Student: The target is a cupin domain-containing protein, with this sequence: MTRPVKIRYGTADATPSGMVVEEISTGAGEPAQAWPFQGSRFVVPSGAVSELDVHEVAELWLVRTGTGTVRSDREEIEVGPGDAVYFPSMVPHQVQAGAEPLEVFSVWWLGGGR
The starting minibinder is: GFEEFVRLAREEMARAFEKERGRSYSITRVHLVLRAVARYLYERYAKPWMTPEQRAEFERIVDEVIAPYVEIAKRDLEEFLAERAR

Tutor: All structures and binding effects here are computed estimates that would need confirming by experiment.

Student: The first mutant is R23→E + T28→A + F80→Y. The binder's loop residue R23 grazes target E56, T28 in helix 2 touches target M19 and hydrogen-bonds to D53, and F80 in helix 3 rests against target V54 and M90. Is predicted binding diminished?

Tutor: No, it is enhanced, and this becomes the running best. Binder E23 and Y80 keep the old contacts, while A28 sits against target T15 and E51. Hydrogen bonds from binder positions 27 and 28 to target D53 disappear, so the contacts don't readily explain the gain, and no single mutation can take credit.

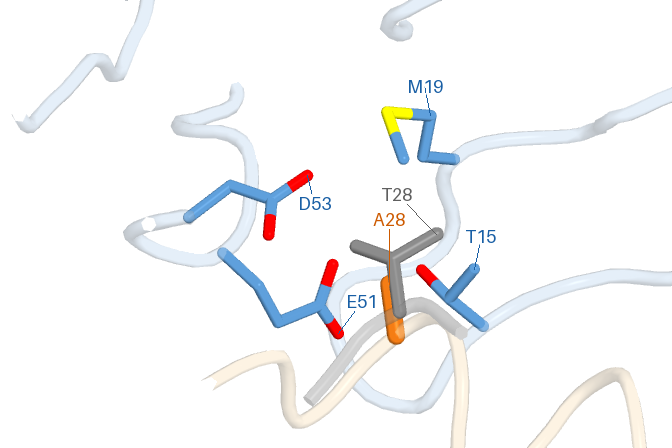
T28→A, with the old side chain gray, the new one orange, and target T15, M19, E51 and D53 blue. The close-ups each come from a single predicted structure, whose polar contacts are dashed; some don't hold up in repeat predictions, and the text doesn't count them.

Student: Binder S26, in the loop, hydrogen-bonds to target D53. In helix 2, A28 touches target T15 and E51, while R29 and R39 form salt bridges with target E23 and D13. Is S26→F + A28→S + R29→E + R39→V harmful or helpful to the complex?

Tutor: Very harmful, by prediction, and no reliable bound arrangement emerges. Removing two positive charges and adding a negative one probably suits this acidic surface poorly, though losing the serine's hydrogen bond may matter too.

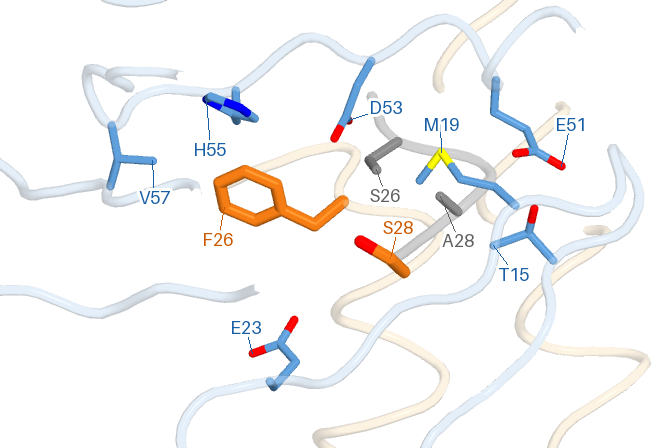
S26→F + A28→S, with target residues including T15, E51, D53 and H55.

Student: Binder R35, in helix 2, forms a salt bridge with target D13. Is the binder worse after R35→K than the running best?

Tutor: No, it is predicted to bind about the same, so arginine stays. Lysine only grazes D13, suggesting that this particular bridge is dispensable while the positive charge remains.

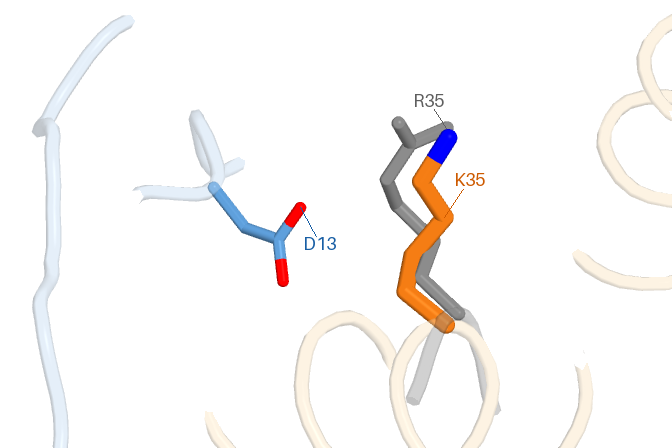
R35→K beside target D13.

Student: In the binder's loop, E23 grazes target E56 and S24 touches target H55. In helix 2, I27 meets target E51, while H31 touches target T15 and P16 and hydrogen-bonds to A14's backbone. Is binding diminished in the E23→R + S24→Y + I27→P + H31→V mutant?

Tutor: No, modelled binding is enhanced, and all four carry forward. The restored R23 lies against target E56 with a backbone-to-backbone hydrogen bond, and Y24 covers target H55 and V57. P27 brushes target L52, V31 keeps target P16, and binder R35 picks up the bond to A14. Tyrosine's broad ring plausibly helps seat the loop, and proline often suits a helix's start, but this mutant doesn't separate their effects.

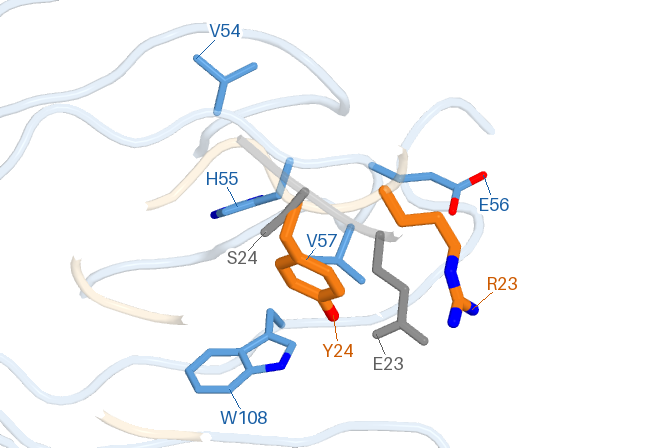
S24→Y + E23→R, with target V54, H55, E56, V57 and W108.

Student: Binder P68, in helix 3, has no lasting contact with the target. Is P68→A harmful or helpful?

Tutor: Helpful in the predictions, so it joins the running best. Alanine makes no lasting contact either, and binder R35 loses its bond to target A14, so contacts don't explain the gain. Proline within a helix interrupts backbone hydrogen bonding, and alanine may steady this helix, which meets the target farther along.

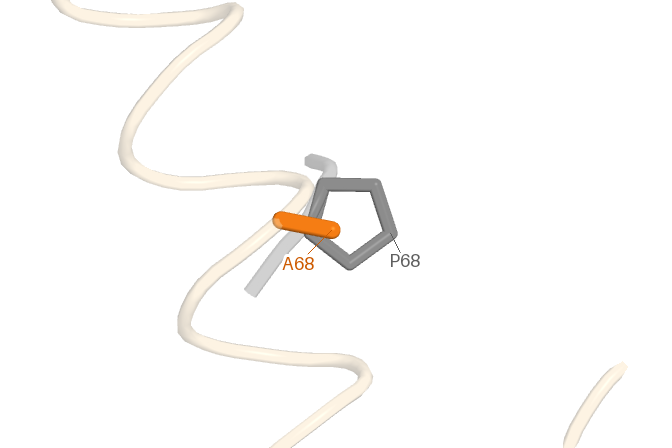
P68→A, with no target residue close enough to draw.

Student: Binder R35 now rests against target D13. Does R35→K make this running best a worse binder?

Tutor: No, computed binding is again about the same, and R35 stays. Lysine also rests against D13, so either long, positive side chain seems to serve.

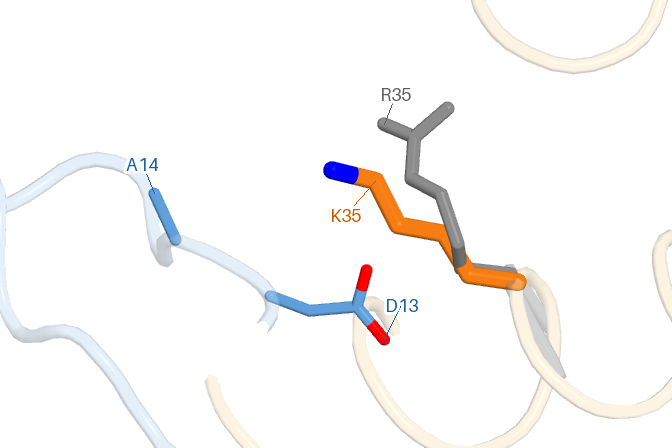
R35→K beside target D13 and A14.

Student: Binder P27 brushes target L52, and V31 touches target P16. Y80 lies against target V54 and M90, and by now also hydrogen-bonds to M90's backbone. Is binding diminished with P27→I + V31→H + Y80→F?

Tutor: Yes, predicted binding is diminished, so these reversions are dropped. I27 regains target E51 and H31 its bond to target A14, while F80 keeps the packing but has no hydroxyl to bond with M90. That lost bond or the loss of proline's rigidity could be responsible, though neither is isolated.

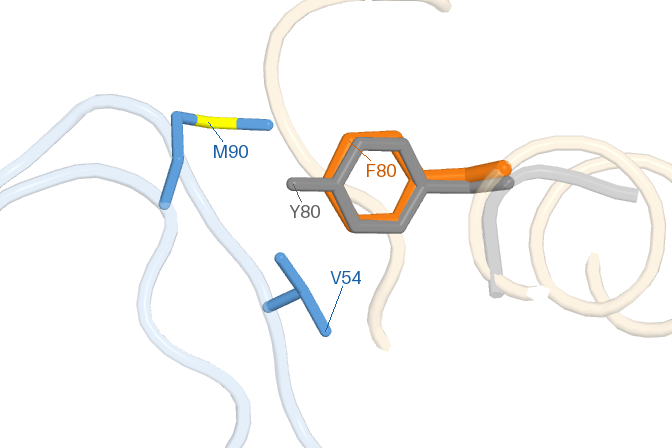
Y80→F beside target V54 and M90.

Student: Binder K19, in helix 1, makes no persistent target contact. Is K19→E harmful or helpful?

Tutor: Neither; it is modelled as roughly neutral and isn't kept. Glutamate doesn't engage the target either, which probably explains why the charge reversal is tolerated.

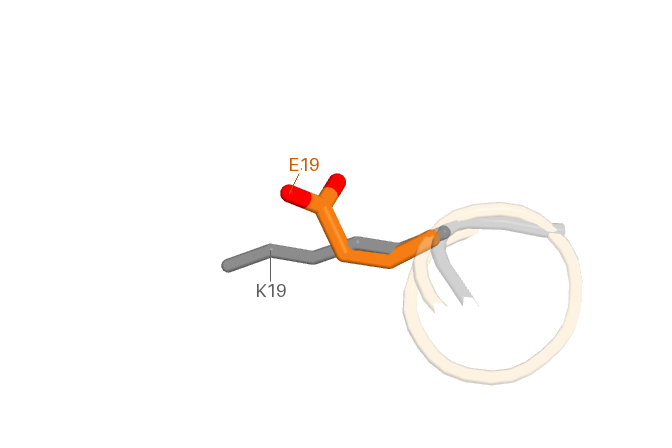
K19→E, with no target residue near enough to show.

Student: The binder's loop residue Y24 covers target H55 and V57. Is the binder worse after Y24→S alone?

Tutor: Yes, it is predicted to bind worse, so Y24 stays. Serine touches H55 but not V57, and binder R23 stops packing against target E56. This single mutation shows that tyrosine contributes, probably by covering more surface and supporting its neighbor.

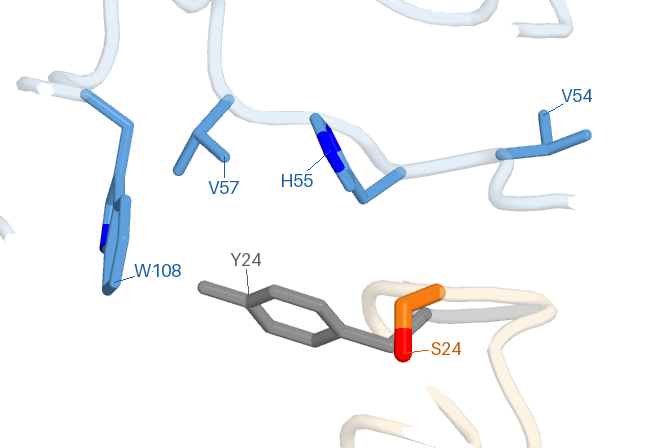
Y24→S, with target V54, H55, V57 and W108.

Student: Binder Y24 touches target H55 and V57, and L77 in helix 3 touches target L52 and V54. Y25 and Y80 both lie against target V54 and M90, hydrogen-bonding to the backbone of V54 and M90 respectively. Is binding diminished in Y24→W + Y25→I + L77→S + Y80→E?

Tutor: Yes, greatly diminished in the predictions, and the mutant is set aside. Its placement is too uncertain to give contacts. A likely cause is that polar serine and charged glutamate replace side chains covering a hydrophobic patch, although the reshaped loop could also fit badly.

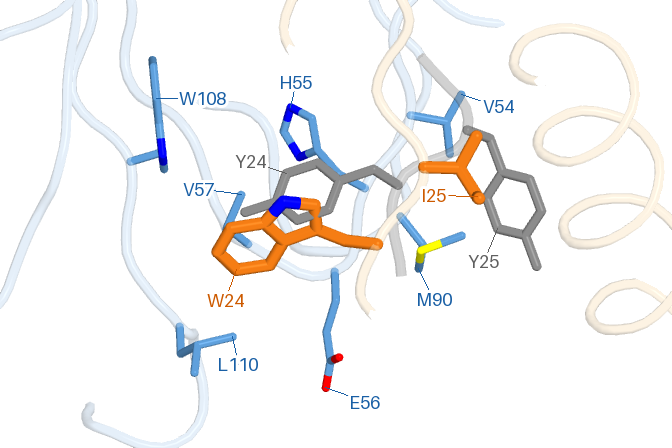
Y24→W + Y25→I, with target residues including V54, H55, V57 and M90.

Student: With binder R35 still against target D13, is R35→E harmful or helpful?

Tutor: Harmful to predicted binding, so R35 remains. Glutamate hardly reaches D13. Since lysine is tolerated here, repulsion between two negative side chains is the natural inference.

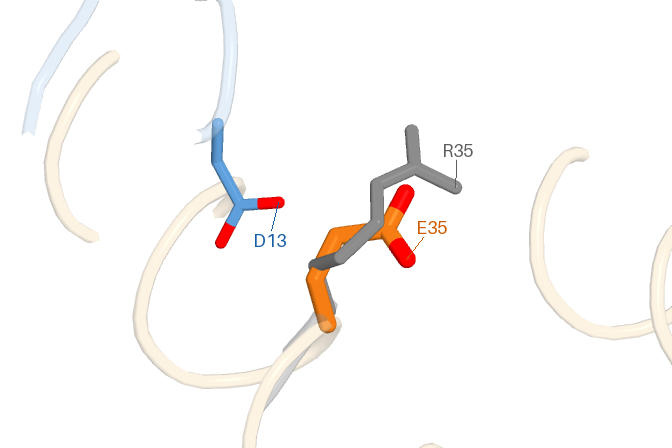
R35→E beside target D13.

Student: Binder R23 lies against target E56 and bonds to its backbone, R29 pairs with target E23, and R35 touches target D13. Is R23→W + R29→M + R35→K a worse binder than the running best?

Tutor: Yes, it is expected to bind far worse and is discarded. W23 only skims target H55 and E56, and M29 loses steady contact altogether. K35 keeps D13 and bonds to target A14's backbone. Because R35→K alone is neutral, suspicion falls on the lost salt bridge and the loosened loop.

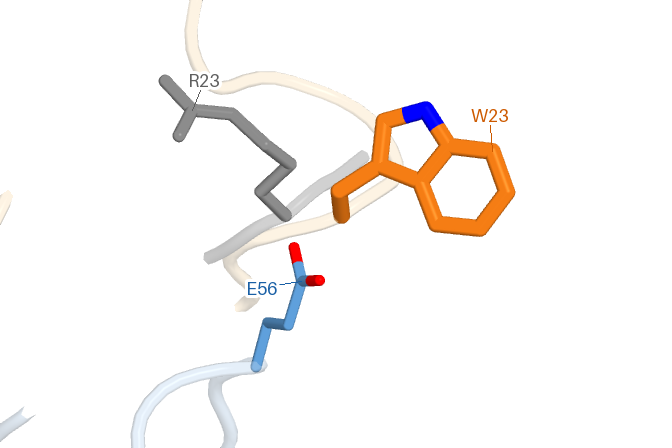
R23→W beside target E56.

Student: Binder S26 bonds to target D53, and L32 in helix 2 nestles against target D13, T15 and V21. R39 touches target T11 and pairs with D13, while L77 meets target L52 and V54. Is binding diminished in S26→K + L32→W + R39→Y + L77→Y?

Tutor: Yes, computed binding falls sharply, and the running best stands. With no trustworthy bound structure, the reason is uncertain. Larger side chains at 26, 32 and 77 may crowd the interface, and tyrosine cannot replace R39's salt bridge.

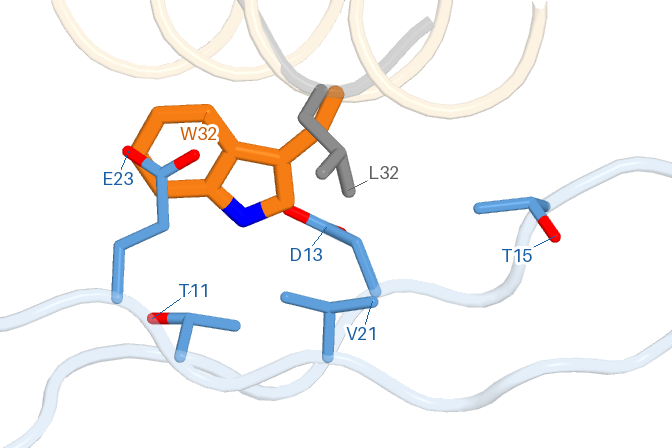
L32→W laid onto the earlier design's pose, with target T11, D13, T15, V21 and E23.

Student: Binder Y24 covers target H55 and V57, A28 touches target T15 and E51, and V30 in helix 2 has no lasting target contact. Is Y24→S + A28→T + V30→A harmful or helpful?

Tutor: Neither; the prediction is roughly neutral, and nothing carries forward. S24 again loses V57 and A30 stays out of contact, but T28 touches target M19 and restores hydrogen bonds to D53. Since Y24→S alone hurts, the other two mutations apparently compensate, perhaps through those bonds.

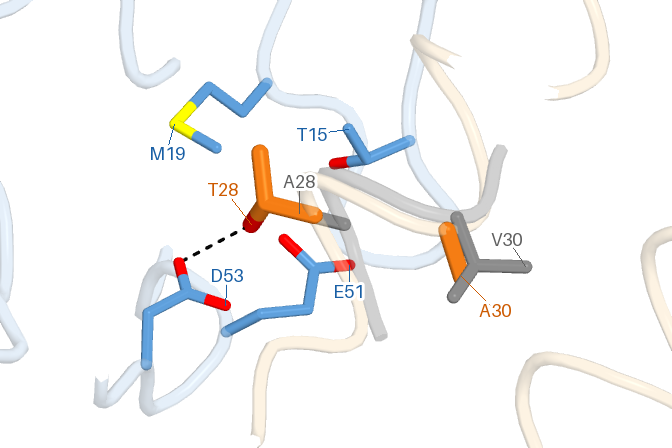
A28→T + V30→A, with target T15, M19, E51 and D53.

Student: Binder L32 sits against target D13, T15 and V21. Is the binder worse after L32→F?

Tutor: Yes, it is modelled to bind worse, so leucine stays. Phenylalanine keeps D13 and V21 but trades T15 for target E23. Its larger, rigid ring may fit these strands less well.

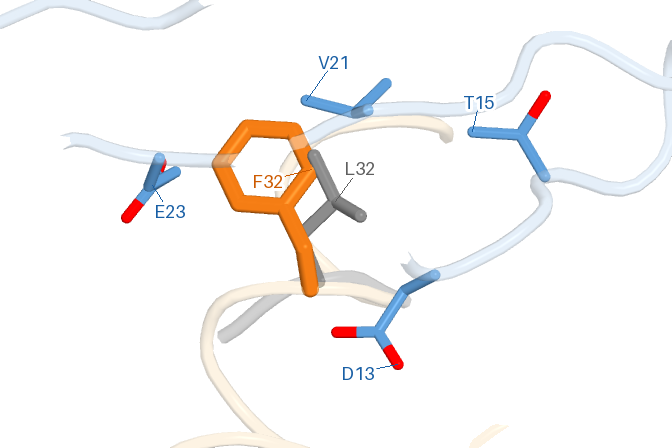
L32→F, with target D13, T15, V21 and E23.

Student: Binder Y24 meets target H55 and V57, A28 target T15 and E51, V31 target P16, and Y80 target V54 and M90. Is binding diminished in Y24→V + A28→S + V31→Q + Y80→F?

Tutor: Yes, predicted binding is greatly diminished. S28 and Q31 add hydrogen bonds to target D53 and A14, but V24 misses V57, binder L77 leaves V54, and neither F80 nor binder R84 bonds to M90's backbone. The new polar contacts seemingly cannot offset the losses along the loop and helix 3.

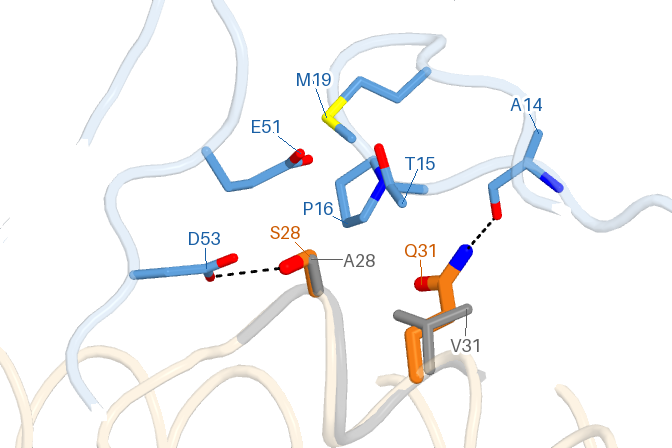
A28→S + V31→Q, with target residues including A14, T15, P16 and D53.

Student: Which design is best overall?

Tutor: The running best established by P68→A, carrying S24→Y + I27→P + T28→A + H31→V + P68→A + F80→Y. It is predicted to bind far better than the start, with a confidently modelled interface. Its sequence is: GFEEFVRLAREEMARAFEKERGRYYSPARVVLVLRAVARYLYERYAKPWMTPEQRAEFERIVDEVIAAYVEIAKRDLEEYLAERAR

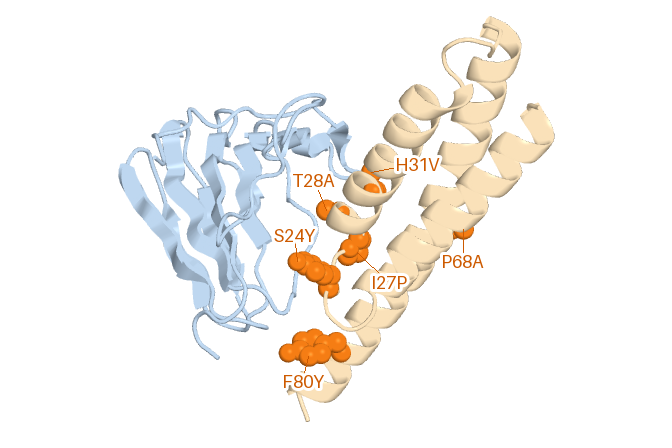
The final complex, with the target pale blue, the binder pale orange, and side chains that differ from the start as orange spheres.

Student: What does this target want from a binder?

Tutor: The predictions favor a binder loop whose backbone, at R23 and Y25, pairs with target E56 and V54. Tyrosine at 24 covers target H55 and V57, and small, polar S26 bonds to target D53.

In helix 2, they favor positive side chains at 29, 35 and 39, facing target E23 and D13, with either arginine or lysine at 35. Compact residues fill the space nearby, with leucine preferred to phenylalanine at 32. P27, A28 and V31 are supported only in combination, and threonine remains plausible at 28.

In helix 3, they favor alanine over proline at 68. L77, Y80 and L81 cover the hydrophobic patch of target L52, V54, M90 and P92, while R84 forms a salt bridge with target D73.

The clearest things to avoid are negative charge at 35, a bulky ring at 32, and shrinking Y24 without compensation. Combined mutations also argue against removing the salt bridges, enlarging S26, or putting small polar or acidic side chains on the hydrophobic patch.